# Fitting a nanobody to a helical repeat protein

A surface that mixes greasy side chains with charges poses a chemical problem: a binder must cover the nonpolar patches without stranding polar groups away from water. The target here was a tetratricopeptide repeat protein from Methanospirillum sp., and the binder was a 115-residue nanobody. All structures were predictions, and every effect on binding was computed from them rather than measured.

Target sequence: MLPAGIATASPGLEGPVVDAVSFYNQAVDAAENGSYEEALVLVDKSLQIKPDFYLAQITKAGLLSRKGDYDEAEVLLKKAEQNHKDNPYILAAMASLYIET

Starting nanobody: EVQLVESGGGLVQTGDSLRLSCAASGSNLRLYPSAWFRQAPGKQRELVARVFPVFGTDYADFAKVRFTISRDTAKQTVYLQMSSLRPEDTAVYYCAVGEEDYDYWGQGTQVTVSS

Folding the sequences together gives this model.
Amino acid sequence: MLPAGIATASPGLEGPVVDAVSFYNQAVDAAENGSYEEALVLVDKSLQIKPDFYLAQITKAGLLSRKGDYDEAEVLLKKAEQNHKDNPYILAAMASLYIET
Amino acid sequence: EVQLVESGGGLVQTGDSLRLSCAASGSNLRLYPSAWFRQAPGKQRELVARVFPVFGTDYADFAKVRFTISRDTAKQTVYLQMSSLRPEDTAVYYCAVGEEDYDYWGQGTQVTVSS
């Protein structure tokens, strides 16, 4: 399966752009370009496919924190920790969030 | 396959500086988190510093003033600049990269700080 990788809004032959990793990569690219609302949409699509994708969970928490939605970010990271007990990146993200609040 | 190779450790004296390097292959450091951890004898592995896309860069309290994490994504290398080293910084330092559902770790590089 060939991922298109480039968003052209074409519904036809975009192939396997629908997997969780592809949406995550697009979300990171959108966030780096300052398109944070688009990044939230994309990371949510990633999580719809793979709800326990820890990179997407942490990235969403980061996007929420940038909006000032710290309580929502905390809830998300705690859920991620339950699914990925002792994951060092989740633990580090939680610690960083508590410092900001 | 992601492979991580740390280098730059060694035996130094209190007050010295060291720069650790982590050469990453098979990963895209721009898209994936990277971090330095350390483990002293008899202690649990602990975060030193991390870079996480979108979330940002962060440091453990003991590292905030004395250590700096950086990356050269063109060279796929993660660095840890350590200054004002103390005996309690003695540990094996590990580079880590998160990819999808897996965390990849290097073999570690020993840093020993003598009095």

Numbering runs sequentially along each chain, without an antibody scheme. In the starting model, the binder's CDR1 loop paired R30 with target D29 and E32, while L31, Y32 and P33 lay across a stretch including target Y24, V28, L55 and Y89. In CDR2, F52, V54 and F55 covered mostly nonpolar helix surface. In CDR3, the G98 backbone hydrogen-bonded to target Y89, and D101 formed a salt bridge with target K50.

Each step made one or more swaps in the baseline, the best nanobody so far, and was compared with it.

## Step 1: P33E/D101N

With P33E/D101N, computed binding went down. Binder P33 in CDR1 had rested on target L55 and Y89, and D101 in CDR3 had paired with target K50. The variant had no reliable pose. Placing a charge on a greasy patch and neutralizing a salt bridge were both plausible costs.

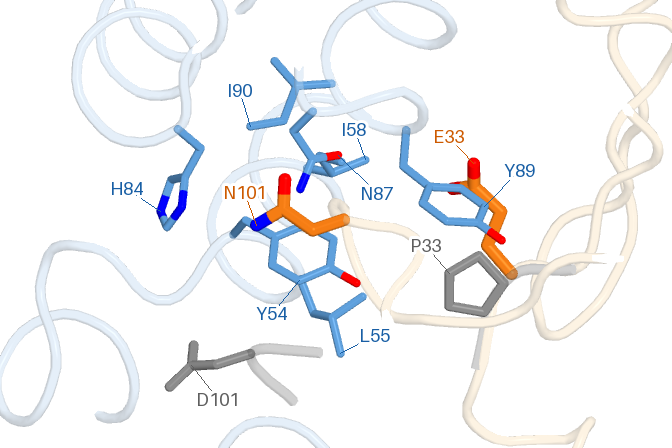
P33E/D101N overlaid on the earlier pose near target Y54, L55 and Y89, with old side chains gray, new ones orange and target residues blue. Throughout, dashed lines are the polar contacts of just the one model drawn; the discussion ignores those that don't recur across predictions.

## Step 2: P33K

P33K alone sent computed binding down, and the complex could not be modelled with confidence. Proline had offered target L55 and Y89 a compact nonpolar ring while restraining the loop. Lysine, long and charged, probably served neither purpose.

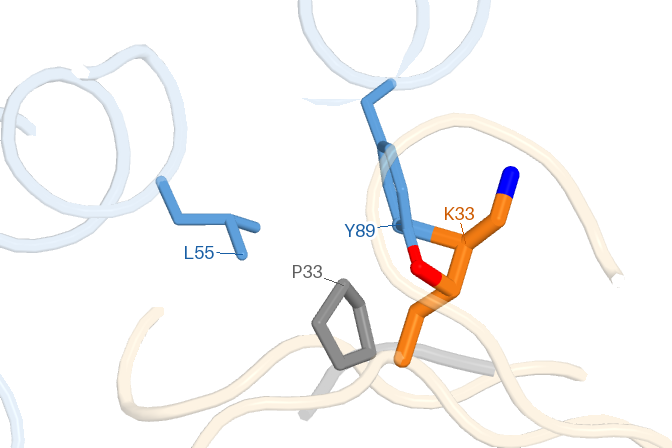
P33K beside target L55 and Y89.

## Step 3: R30P/P33A/V54P

Computed binding went down for R30P/P33A/V54P, and no dependable pose emerged. The swaps removed the arginine that paired with target D29 and E32, the ring against target L55 and Y89, and the CDR2 valine against target A31, T59 and L63. Two new prolines may also have distorted the loops, but no single swap could be blamed.

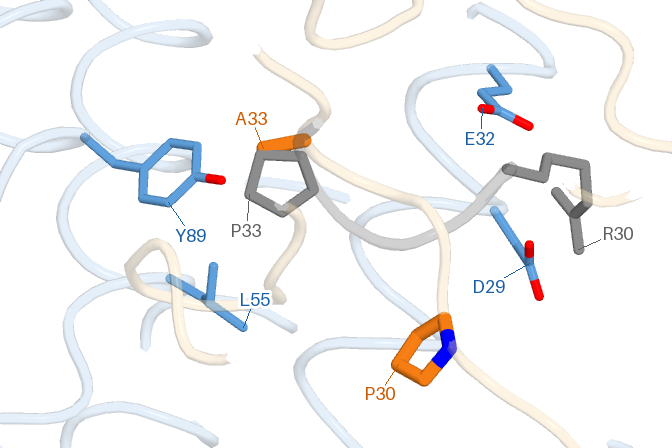
R30P and P33A overlaid on the earlier pose, with target D29, E32, L55 and Y89.

## Step 4: G56Y

G56Y drove computed binding up by a large margin. The CDR2 glycine had made no lasting contact. Tyrosine lay against target I58, A93 and S96 and hydrogen-bonded to the backbone of target I58 and G62. Small side chains leave room on a helix, and the ring probably filled that space while its hydroxyl found polar partners.

The pose shifted too: binder R30 gained a hydrogen bond to target N25, F55 reached target Y36, and V54 loosened from target A31 and T59. This variant became the baseline.

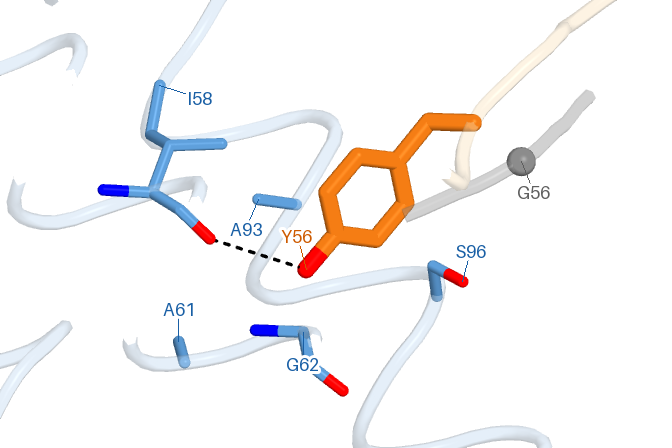
G56Y among target I58, G62, A93 and S96.

## Step 5: L31F/F55I

The pair L31F/F55I moved computed binding down. In CDR1, F31 kept the backbone hydrogen bond to target Y24 and spread over N25, V28 and D29. In CDR2, I55 retained target G62 and L63 and added T59, but lost the phenylalanine's reach to Y36 and R66. That loss, or the broken hydrogen bond between binder R30 and target N25, may have outweighed the gains.

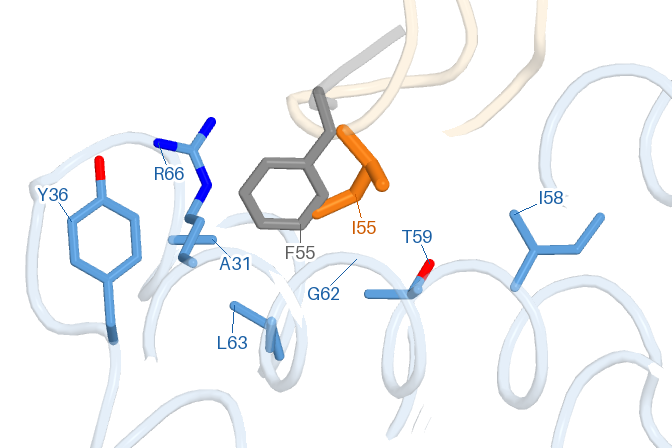
F55I near target Y36, T59, G62, L63 and R66.

## Step 6: G98V

After G98V, computed binding went down. The CDR3 glycine had only grazed target Y54 and Y89, whereas valine settled against Y89. Binder E100, however, lost its contact with target Y54. This exchange of contacts did not clearly explain the decline.

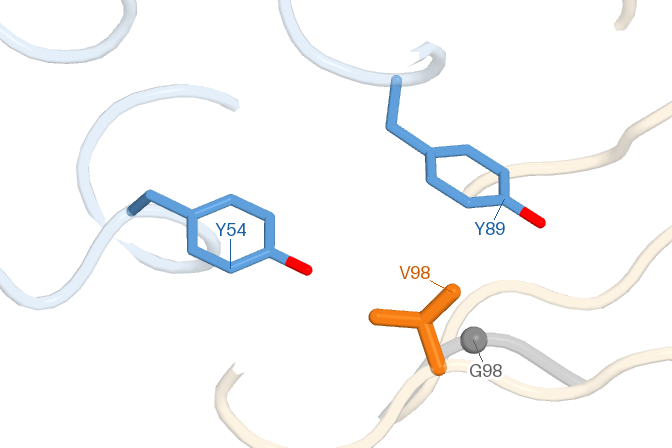
G98V with target Y54 and Y89.

## Step 7: F52L/P53M

F52L/P53M, both in CDR2, took computed binding down. Binder F52 had covered target I58, Y89 and A92, but leucine only brushed the last two. M53 reached target L55 and I58, where the proline had contributed little anywhere. The pose shifted and binder L31 lost its backbone hydrogen bond to target Y24, so the methionine's gains apparently did not cover the losses.

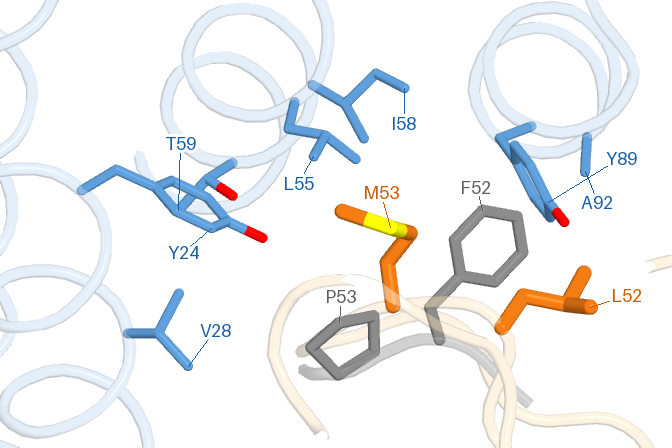
F52L/P53M near target L55, I58, Y89 and A92.

## Step 8: R30S/Y56F

Computed binding went sharply down with R30S/Y56F, leaving no trustworthy pose. Serine could not reproduce the arginine's salt bridges to target D29 and E32. Phenylalanine kept the ring at binder position 56 but lacked the hydroxyl for bonding to the target backbone. Either loss could have mattered.

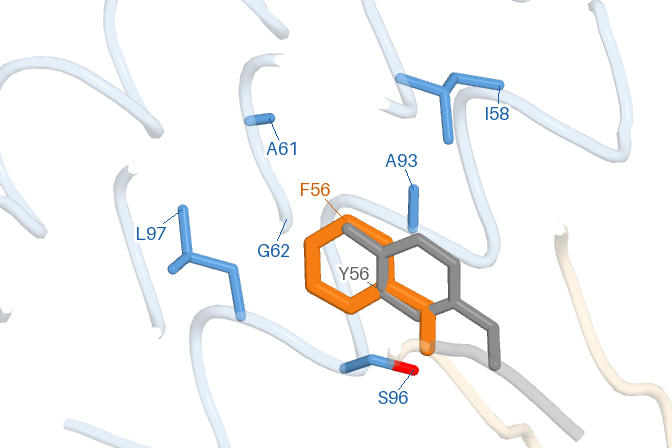
Y56F among target I58, G62, A93 and S96.

## Step 9: F55I

On its own, F55I sent computed binding far down, and the pose became uncertain. The binder's ring had spanned target Y36, G62, L63 and R66. Isoleucine is also hydrophobic, so shape and reach probably mattered. Why the same swap did less harm alongside L31F in step 5 was unclear.

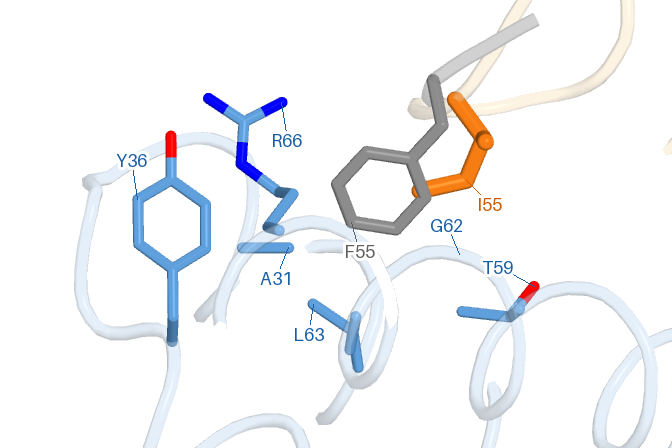
F55I beside target Y36, G62, L63 and R66.

## Step 10: R30N/D58N

For R30N/D58N, computed binding went down steeply, with no credible placement of the binder. Binder D58 in CDR2 had scarcely met target A92, whereas R30 had engaged target N25, D29 and E32. Replacing arginine with a short, neutral amide was the likelier cause, though it was not tested alone.

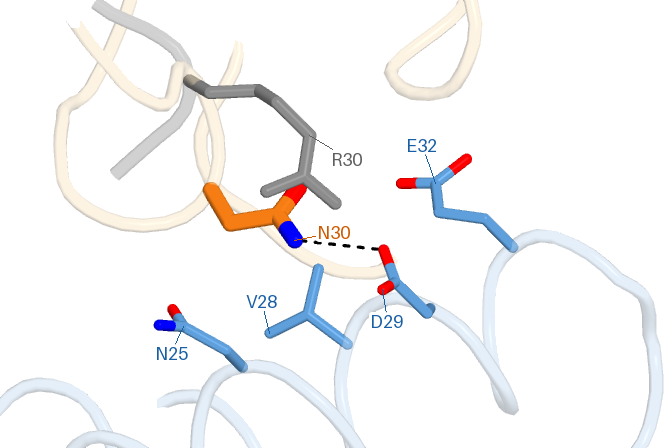
R30N facing target N25, D29 and E32.

## Step 11: R30N/F55Y

R30N/F55Y brought computed binding a long way down and gave no reliable pose. The charge pairing with target D29 and E32 was again removed, and binder position 55 gained a hydroxyl near target G62 and L63. Because R30N came with it, this step could not show whether tyrosine itself was tolerated.

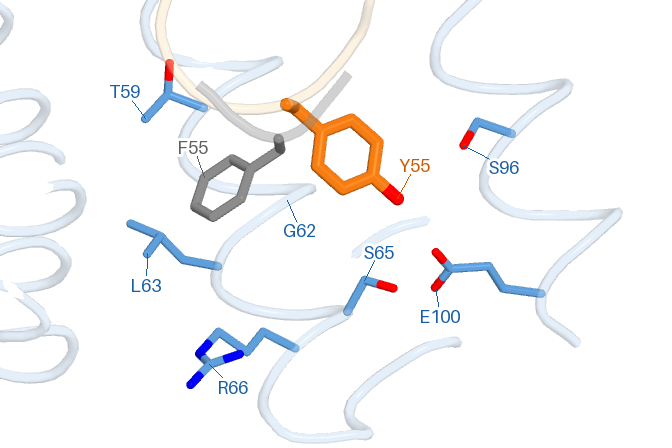
F55Y near target G62, L63, S65 and R66.

## Step 12: L31R/F52Y/Y56L

Under L31R/F52Y/Y56L, computed binding went down heavily. In a shifted pose, binder R31 formed a salt bridge with target D29, and Y52 hydrogen-bonded to the backbone of target Y89. L56 lay against target G62 and A93 but lost the tyrosine's backbone hydrogen bonds and its contact with I58 and S96. The new polar contacts did not rescue the design, possibly because leucine filled that space poorly.

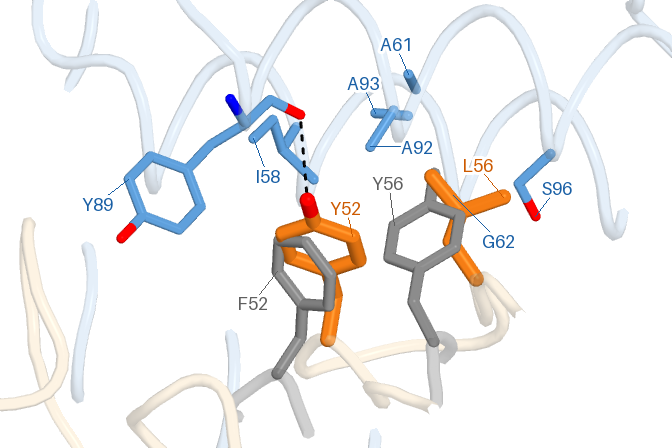
Y56L and F52Y near target I58, G62, Y89 and A93.

## Step 13: V54F

V54F pushed computed binding far down. The CDR2 valine had only skimmed target V28, A31, E32 and T59. The variant had no dependable pose, so there were no new contacts to explain why a larger side chain fared badly in this setting.

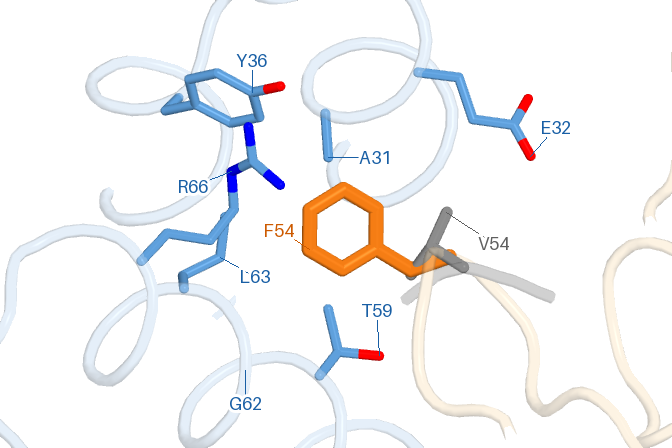
V54F among target A31, E32, Y36, T59 and L63.

## Step 14: L31F/V54F/G98V

With L31F/V54F/G98V, computed binding went far up. Binder F54 lay against target A31, Y36, G62, L63 and R66, with backbone hydrogen bonds to E32 and R66. F31 covered target N25, V28 and D29 and kept the backbone bond to Y24, while V98 met target Y89. The pose shifted, and binder F55 left target Y36 and L63 for I58.

V54F and G98V had each lowered computed binding alone, and L31F had done so with F55I. Together they may have favored a pose with room for both neighboring CDR2 rings. All three were carried into the new baseline.

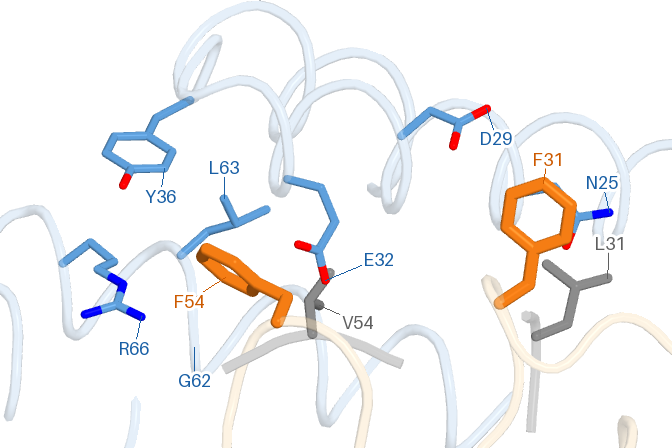
V54F and L31F with target N25, D29, E32, Y36, L63 and R66.

## Step 15: F31M/F52D/F54Y

Computed binding went down markedly for F31M/F52D/F54Y, and the pose was no longer reliable. The three binder rings had covered target N25, V28 and D29, target L55 and I58, and the patch around target Y36 and L63, respectively. Aspartate against L55 and I58 was the most evident chemical mismatch, although the swaps were not separated.

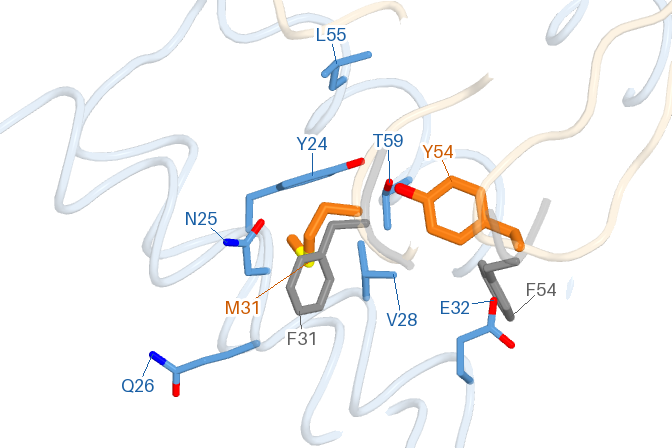
F54Y and F31M overlaid on the earlier pose near target N25, V28, E32 and T59.

## Step 16: Y32N/D101E

Y32N/D101E moved computed binding up. In CDR1, Y32 had rested on target Y24 and L55 and hydrogen-bonded to N25, while asparagine only grazed L55. In CDR3, E101 kept the salt bridge to target K50, added contact with F53 and Y54, and hydrogen-bonded to the Y54 backbone. Glutamate's extra reach was a plausible explanation, but neither swap was tested alone. Both were kept.

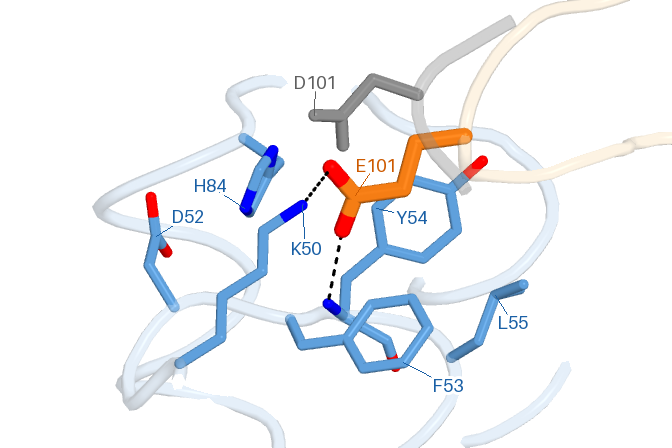
D101E beside target K50, F53 and Y54.

## The resulting nanobody

The best design overall carried L31F/Y32N/V54F/G56Y/G98V/D101E. Its computed binding was far above that of the start, and its interface was predicted with confidence.

Final nanobody: EVQLVESGGGLVQTGDSLRLSCAASGSNLRFNPSAWFRQAPGKQRELVARVFPFFYTDYADFAKVRFTISRDTAKQTVYLQMSSLRPEDTAVYYCAVVEEEYDYWGQGTQVTVSS

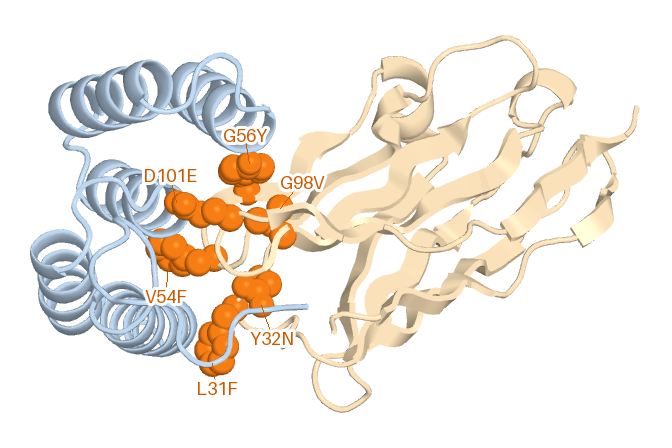
The whole final complex, with the target pale blue, the binder pale orange and side chains that differ from the start as orange spheres.

## What this target wants from a binder

The predictions favored an aromatic CDR2 spread across the target's helices. Binder F52 covered target L55 and I58, F54 occupied the patch at A31, Y36, G62 and L63, and F55 lay over I58, A61, G62 and A93. Tyrosine at binder position 56 gave the only gain traced to a single swap. It ended against target A92, A93 and S96, with its hydrogen bond now going to the Y89 backbone.

Around this core, the models favored compact nonpolar side chains, binder P33 and V98, against target L55 and Y89, and binder F31 over target N25, V28 and D29. They also favored complementary charges at the edges: binder R30 for target D29, and E101 for target K50.

The predictions argued against lysine at binder position 33 and isoleucine at 55. Every variant that replaced R30, F52 or Y56 also lost ground, although always with other swaps present. Added bulk depended on context: F54 and V98 were favored only when introduced together with F31, so they are best treated as a set.